Interviewer: The target is endoribonuclease L-PSP from Pyricularia: MSSPKFFTYSGFGQKLSDDANYSQSVRLGNEIKTSGQGGWDTQTGKISEKYEEELDQAFDNLDVALKDAGGKGLEQVYKVNMYLTIEMTEEVFGQTAAVLKKRFPNHRPLLTVVGVTTLAFPEMHVEIEVSAYDPK

The starting nanobody, numbered sequentially like the target, is: EVKLVESGGGLVQPGGSLRLSCAASGSDSNFLLMGWYRQTPGKQRDLVADIYSDGLPFYGDSVKGRFTISRDNTKNTVYLQMNSLKPEDTAVYYCYGRNSDADKYWGQGTQVTVSS

The predicted pose of the binder on its target:
């Protein structure tokens, strides 16, 4: 088994790595896995107060994290784990489903969505980690 | 063998401008991330700016708004336009590249001196 190779994207990703001693993604052979991504802007760290914008940014950040590890981005994702601090109302379910359809137009990855009491920052309402398959 | 060669350093008055260039060559010089660090004697290297191959940039707080990073992937070259230079920008500027295997490469450095 190849040794894991760890990556941290620039900006807020590097700040998190420096402050909390972790990496944003890892390549393990043909697999790329990410740490949980919030909806932070990668330049400023700011998180939108609107759930749909926060969710959309979290997927952008996942795409960045996968590509930072040499992958092709979200098209290679086979598993999505989502953690929410907000109630799954009909509106939240609809917004979530719409973003998943937009971001995975050509395949349907595995999905788990669960509610949690808190996330790392009080501004966060969603955090997402993914696993991707990137054969060489 | 990978080589990173910086150019464009020199002496400039406060408020002036310089443009740094860094050309990458060699068989593994297709970097996902390229950029610039700077170092003053006795201190650690500080990130000035970096840029992904798709053009996404990041700037250190002390240079935001004054410096602009860009890259030309067809020439394997990264550029740093430095405007409104201050004496505290005086340092050796090192070109930096990182590939998709997390391997890191450094140039030899170019001196920038901002002095009246």
């Amino acid at each position: 088994m190849s040794s894991p190779k760890f990556f941290t994207y620039s900006g807020f990703g590097q700040k998190l790595s420096d402050d909390a001693n972790y990496s944003q993604s890892v390549r393990l052979g043909n697999e790329i896995k990410t740490s949980g991504q919030g909806g932070w802007d990668t330049q400023t760290g700011k998180i939108s107060e609107k759930y749909e914008e926060e969710l959309d940014q979290a997927f952008d950040n996942l795409d960045v994290a996968l590509k930072d590890a040499g992958g092709k981005g979200l098209e290679q994702v086979y598993k999505v784990n989502m953690y929410l601090t907000i109630e799954m109302t009909e509106e939240v379910f609809g917004q979530t489903a719409a973003v998943l359809k937009k971001r995975f137009p050509n395949h349907r990855p595995l999905l788990t969505v669960v509610g949690v009491t808190t996330l790392a920052f009080p501004e966060m309402h969603v955090e997402i980690e993914v696993s991707a398959y990137d054969p060489k | 063998e990978v080589k990173l060669v910086e150019s464009g350093g020199g002496l400039v008055q406060p408020g002036g401008s310089l443009r740094l260039s860094c050309a990458a060559s060699g068989s593994d010089s297709n970097f996902l991330l390229m950029g610039w660090y700077r170092q003053t004697p006795g201190k650690q290297r500080d990130l000035v700016a970096d840029i992904y191959s798709d053009g996404l940039p990041f700037y250190g707080d002390s240079v935001k708004g004054r410096f602009t990073i860009s890259r030309d992937n067809t020439k394997n070259t990264v550029y740093l336009q430095m405007n409104s230079l201050k004496p505290e920008d005086t340092a050796v500027y090192y070109c930096y590249g990182r590939n998709s295997d997390a391997d890191k490469y450094w140039g030899q450095g170019t001196q920038v001196t901002v002095s009246s």

Designer: Every structure and binding outcome here is a computed prediction, not a measurement.

Interviewer: The first step changes the binder's asparagine 30 to serine, leucine 32 to aspartate and tyrosine 96 to phenylalanine. What happens?

Designer: Predicted affinity increases, making this the current lead. None of these positions holds a steady contact before or after, though Leu32 had grazed the target. Elsewhere, the binder's framework Tyr37 gains hydrogen bonds to target Gln14 and Asp18, while CDR2 loses some contacts. The binder may settle differently, but no single swap can take the credit.

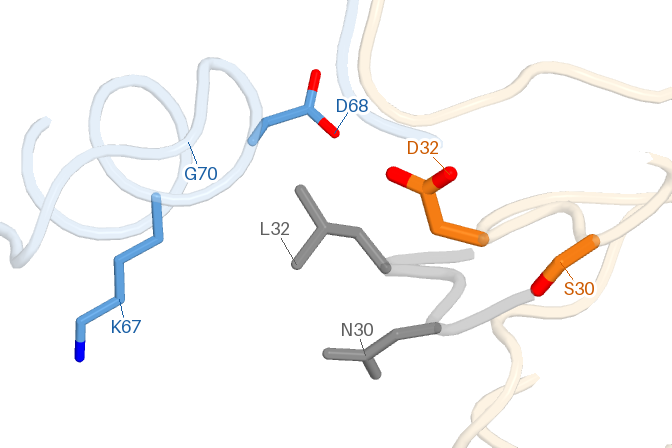
Leucine 32 to aspartate and asparagine 30 to serine, with target Lys67, Asp68 and Gly70; old side chains are gray, new ones orange and target residues blue. The close-ups each come from a single predicted structure, whose polar contacts are dashed; some don't hold up in repeat predictions, and the text doesn't count them.

Interviewer: What about tyrosine 52 to phenylalanine with aspartate 101 to tyrosine?

Designer: Predicted binding is sharply reduced, and no reliable pose emerges. In CDR2, Tyr52 hydrogen-bonds to target Asp68 and the Ser10 backbone, using a hydroxyl that phenylalanine lacks. In CDR3, Asp101 forms a salt bridge with target Lys5, which neutral tyrosine cannot replace. Either loss could be responsible.

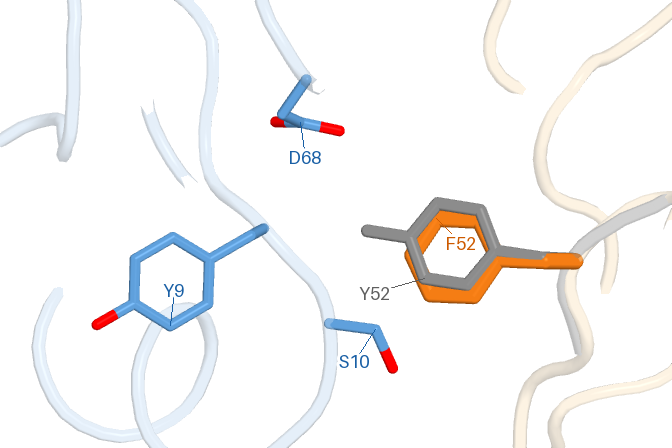
Tyrosine 52 to phenylalanine, overlaid on the earlier pose, with target Tyr9, Ser10 and Asp68.

Interviewer: And leucine 33 to tryptophan, tyrosine 52 to phenylalanine and alanine 102 to proline?

Designer: That underperforms badly in silico, leaving the binder's placement uncertain. Besides removing the Tyr52 hydroxyl, it puts a bulky ring where CDR1's Leu33 brushes target Ser10. Proline also constrains the CDR3 backbone where Ala102 rests against target Lys5 and Phe7. These effects can't be separated.

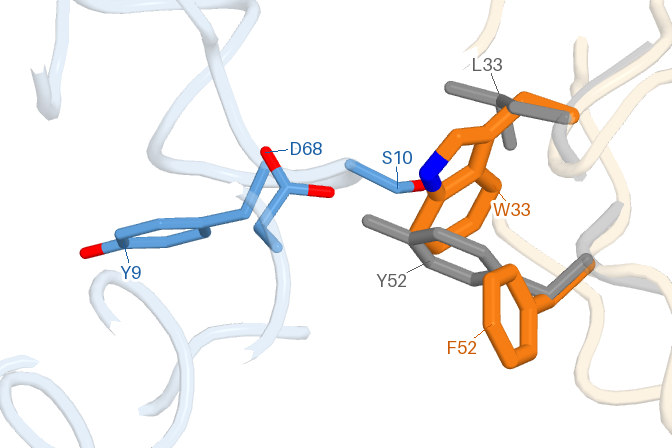
Tyrosine 52 to phenylalanine and leucine 33 to tryptophan, overlaid on the earlier pose, with target Tyr9, Ser10 and Asp68.

Interviewer: How does alanine 102 to aspartate fare alone?

Designer: It brings a large predicted loss, with no dependable binding mode. Alanine's methyl group lies against the target strand carrying Lys5 and Phe7. A nearby lysine might seem to welcome aspartate, but the spot probably suits something small and nonpolar.

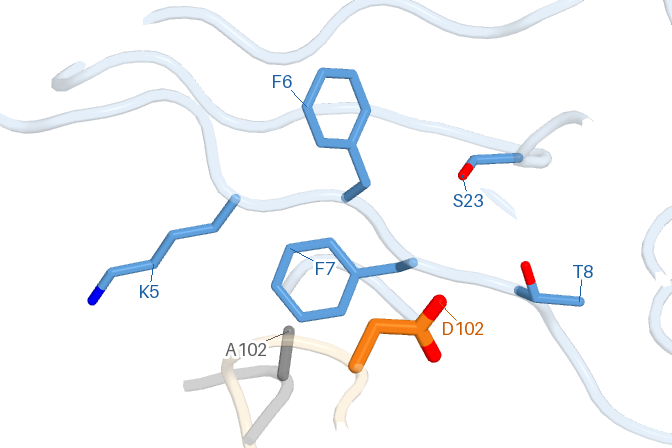
Alanine 102 to aspartate, with target Lys5, Phe6, Phe7, Thr8 and Ser23.

Interviewer: The next step takes tyrosine 52 to threonine, proline 57 to asparagine and phenylalanine 58 to glutamine.

Designer: Predicted affinity decreases steeply, and the complex has no convincing arrangement. Threonine is probably too short to reach Tyr52's partners, and glutamine removes the ring that Phe58 lays against target Gly11 and Gln43. Pro57 only skims Gln43, but may help shape CDR2. Any of these could contribute.

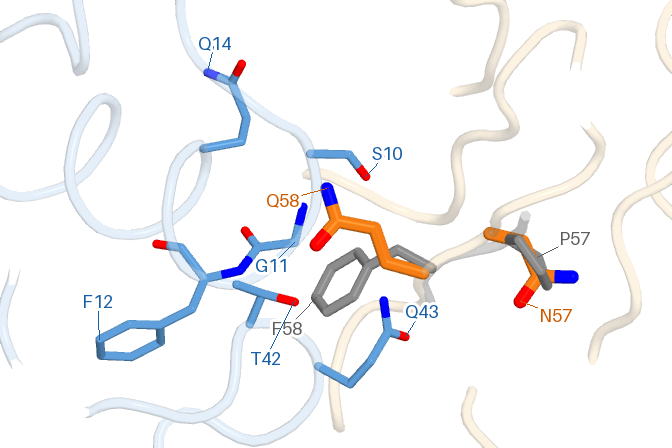
Phenylalanine 58 to glutamine and proline 57 to asparagine, overlaid on the earlier pose, with target Ser10, Gly11, Gln14 and Gln43.

Interviewer: What does alanine 102 to tyrosine do?

Designer: Predicted binding is greatly reduced, without a trustworthy pose. An aromatic ring might in principle stack on target Phe7, yet tyrosine and aspartate both fall short of alanine here. Both are larger and more polar, which suggests a snug space beside the strand.

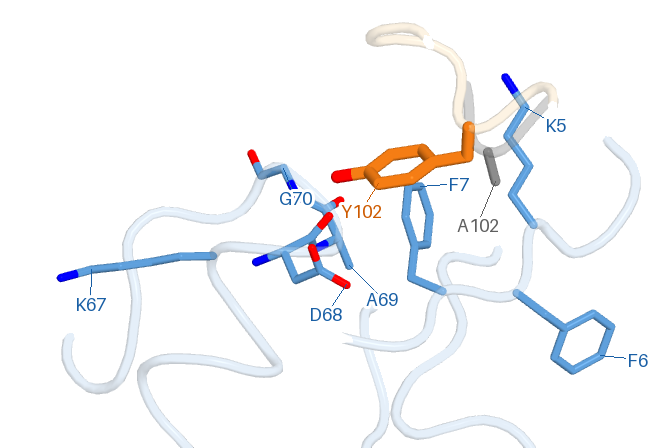
Alanine 102 to tyrosine, overlaid on the earlier pose, with target residues including Lys5, Phe7 and Asp68.

Interviewer: And phenylalanine 58 to tyrosine?

Designer: Predicted affinity increases substantially, so this becomes the current lead. The ring still lies against target Gly11 and Gln43. The binder's Asp50 now packs against target Ser10, while Tyr37 gives up its hydrogen bond to target Gln14. The added hydroxyl may suit these polar loops, but it shows no hydrogen bond of its own, so the contacts don't fully explain the gain.

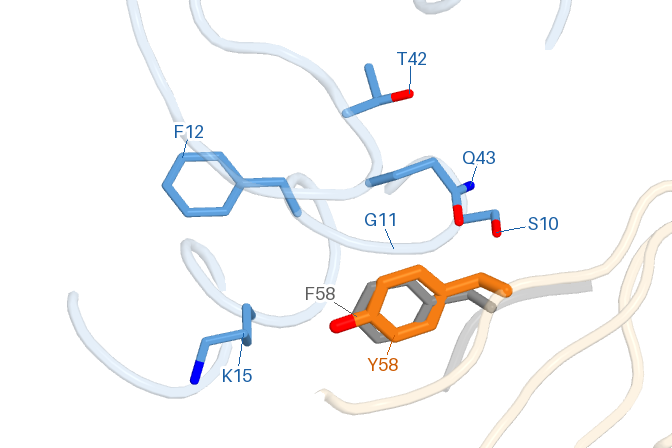
Phenylalanine 58 to tyrosine, with target residues including Ser10, Gly11, Thr42 and Gln43.

Interviewer: Now take aspartate 50 to glutamine, tyrosine 52 to asparagine and alanine 102 to aspartate.

Designer: The predicted loss is large, and no pose is credible. Asp50, in CDR2, hydrogen-bonds to target Ser10, Gln14 and the Gly11 backbone, a network that longer, uncharged glutamine may not fit. Asparagine lacks Tyr52's ring and reach. However, Asp102 was already damaging alone, so this says little about the other swaps.

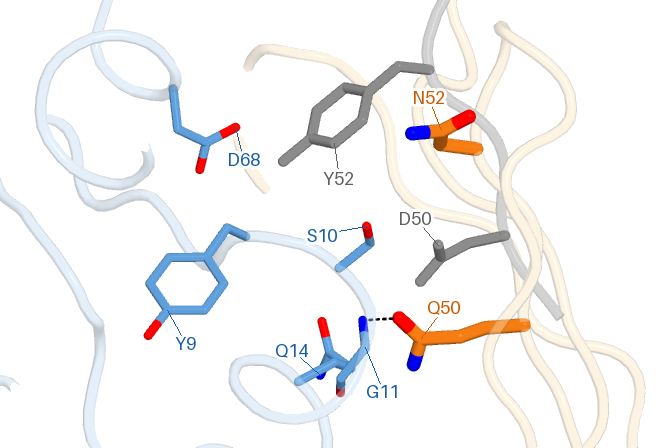
Aspartate 50 to glutamine and tyrosine 52 to asparagine, with target Tyr9, Ser10, Gly11, Gln14 and Asp68.

Interviewer: What comes of lysine 104 to arginine?

Designer: It underperforms the current lead in silico. Arginine keeps this CDR3 position's hydrogen bond to target Gln14, and Tyr37 regains its own. But the binder's Asp50 no longer packs against target Ser10, nor its Arg98 against target Phe7. The broader charged group may nudge the interface out of its closest fit.

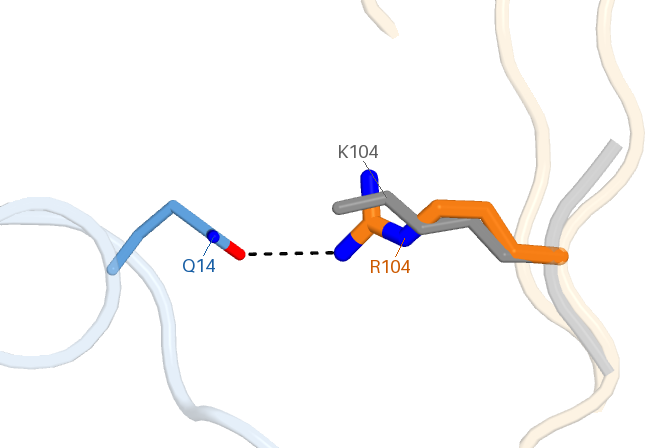
Lysine 104 to arginine, with target Gln14.

Interviewer: And arginine 98 to isoleucine?

Designer: Predicted affinity decreases drastically, and the binder finds no well-defined position. From CDR3, Arg98 lies against target Phe7, hydrogen-bonds to the Thr8 backbone and forms a salt bridge with Asp68 on a helix. Isoleucine offers a nonpolar surface, but its side chain can make neither polar interaction, which likely explains the drop.

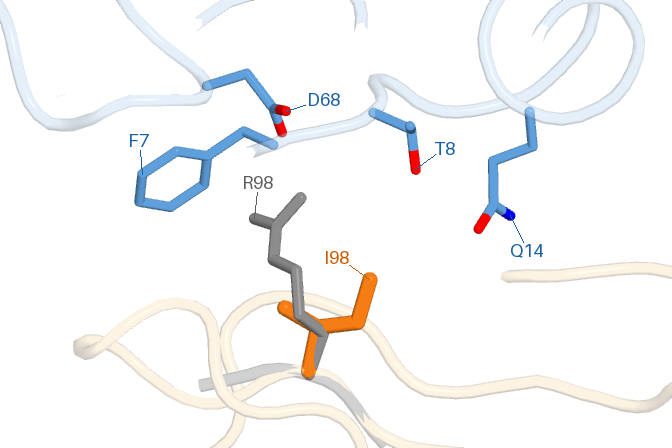
Arginine 98 to isoleucine, overlaid on the earlier pose, with target Phe7, Thr8, Gln14 and Asp68.

Interviewer: How about aspartate 101 to lysine?

Designer: Predicted binding is strongly reduced. The salt bridge and packing with target Lys5 give way to glancing contact with Lys5 and Phe7. Putting like charges together is the probable cause. The binder's Tyr37 recovers its hydrogen bond to target Gln14, evidently without compensating.

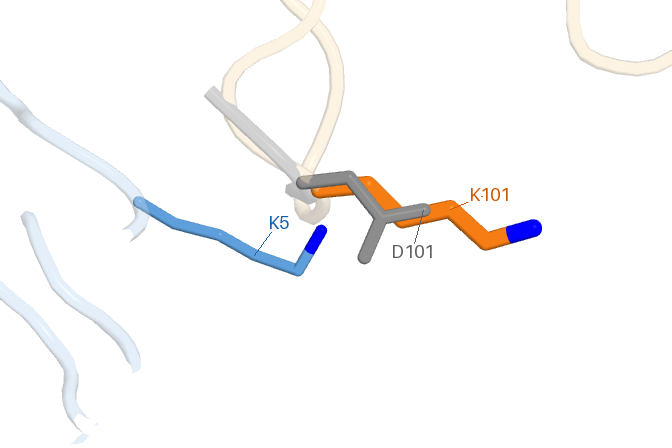
Aspartate 101 to lysine, with target Lys5.

Interviewer: What happens with leucine 56 to arginine and tyrosine 59 to isoleucine?

Designer: The pair outperforms the current lead in silico and replaces it. Both sit in CDR2. Position 56 has no steady target contact either way, and position 59 only brushes target Gln43 before and after. The contacts don't explain this result, and neither swap is tested alone.

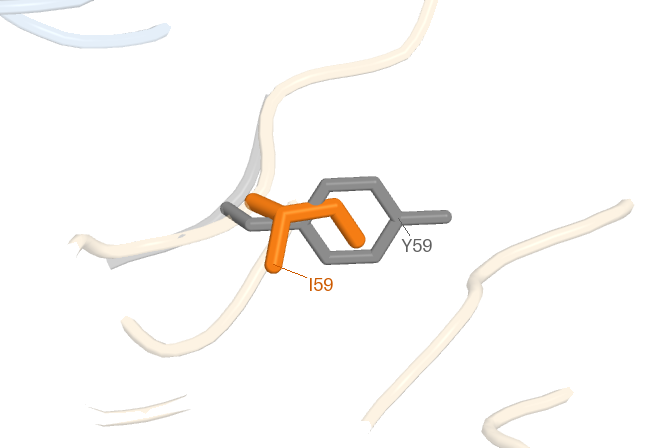
Tyrosine 59 to isoleucine, with no target residue near enough to draw.

Interviewer: And phenylalanine 96 to leucine?

Designer: That gives a heavy predicted loss. In the current lead, CDR3's Phe96 packs against target Gln14, whereas leucine makes no lasting contact. The binder's Leu47 picks up packing on Gln14, but Tyr37 loses its hold on target Asp18, and Leu33 its packing on target Ser10. The ring seems to support the surrounding interface too.

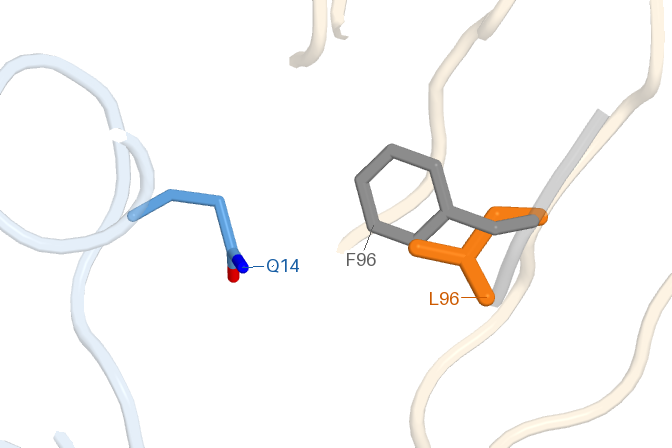
Phenylalanine 96 to leucine, with target Gln14.

Interviewer: Consider tyrosine 58 to leucine, arginine 98 to tyrosine and serine 100 to isoleucine.

Designer: Predicted affinity decreases markedly, with the pose left unresolved. Leucine removes the flat ring against target Gly11 and Gln43, and tyrosine cannot reproduce Arg98's salt bridge to target Asp68. Isoleucine adds bulk where Ser100 just reaches target Phe7. The result fits a need for Arg98 without isolating it.

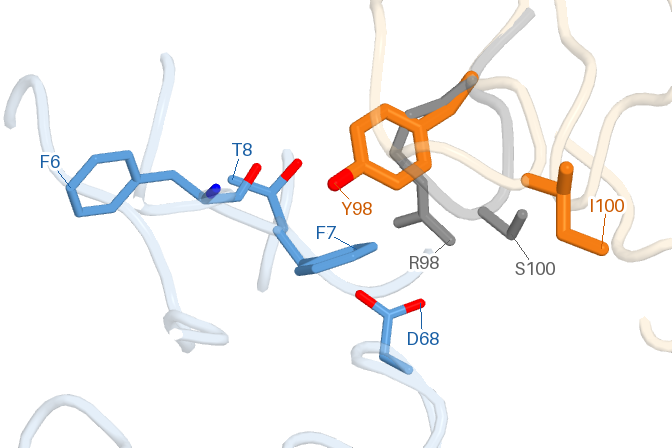
Arginine 98 to tyrosine and serine 100 to isoleucine, overlaid on the earlier pose, with target Phe6, Phe7, Thr8 and Asp68.

Interviewer: What about tyrosine 52 to histidine with arginine 98 to lysine?

Designer: It underperforms severely in silico, again without a reliable pose. Both original residues engage target Asp68. Histidine keeps a ring but has less reach, while lysine keeps the charge but lacks arginine's flat group for bridging Asp68 and the Thr8 backbone. Similar chemistry seems insufficient for at least one of them.

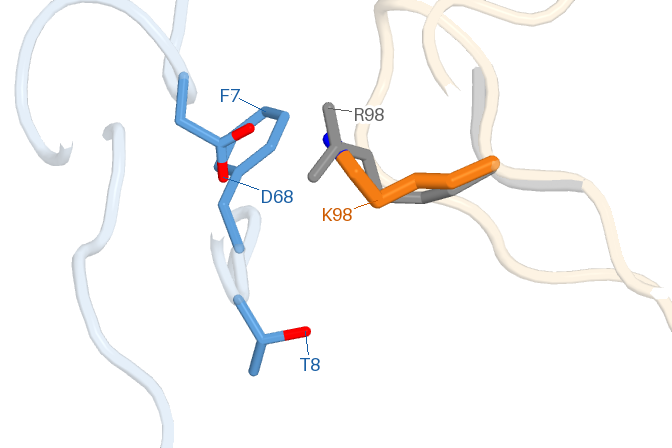
Arginine 98 to lysine, overlaid on the earlier pose, with target Phe7, Thr8 and Asp68.

Interviewer: Which design comes out best overall?

Designer: The one carrying Ser30, Asp32, Arg56, Tyr58, Ile59 and Phe96. Its predicted binding is much improved over the start, and its interface is confidently modelled. The sequence is: EVKLVESGGGLVQPGGSLRLSCAASGSDSSFDLMGWYRQTPGKQRDLVADIYSDGRPYIGDSVKGRFTISRDNTKNTVYLQMNSLKPEDTAVYYCFGRNSDADKYWGQGTQVTVSS

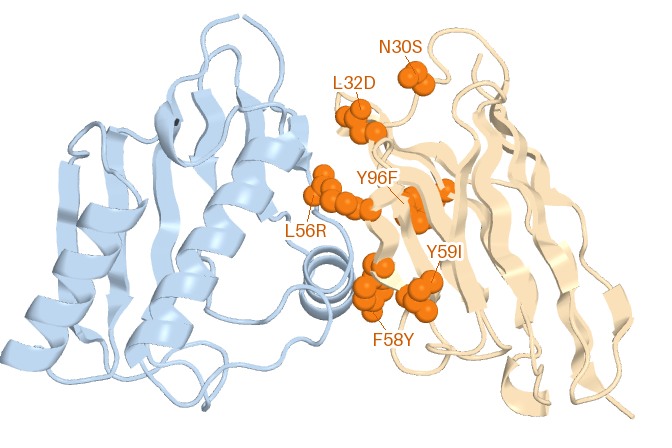
The final complex, with the target pale blue, the binder pale orange and side chains that differ from the start as orange spheres.

Interviewer: So what does this target want from a binder?

Designer: Along the target's Lys5 to Thr8 stretch, the predictions favor arginine at binder position 98, which also reaches Asp68, an acidic residue at 101 near Lys5, and small alanine at 102 against Phe7.

At the target's Ser10 and Gly11 loop, they favor tyrosine at 58, which also lies against Gln43. Asp50 and Tyr52 supply hydrogen bonds there and look worth keeping, though neither is changed alone. On the helical side, they favor Phe96 and Lys104 against target Gln14, with framework Tyr37 meeting target Asp18.

The things to avoid, by these predictions, are positive charge at 101, larger or more polar side chains at 102, a smaller aliphatic residue at 96, arginine at 104 and any replacement of Arg98.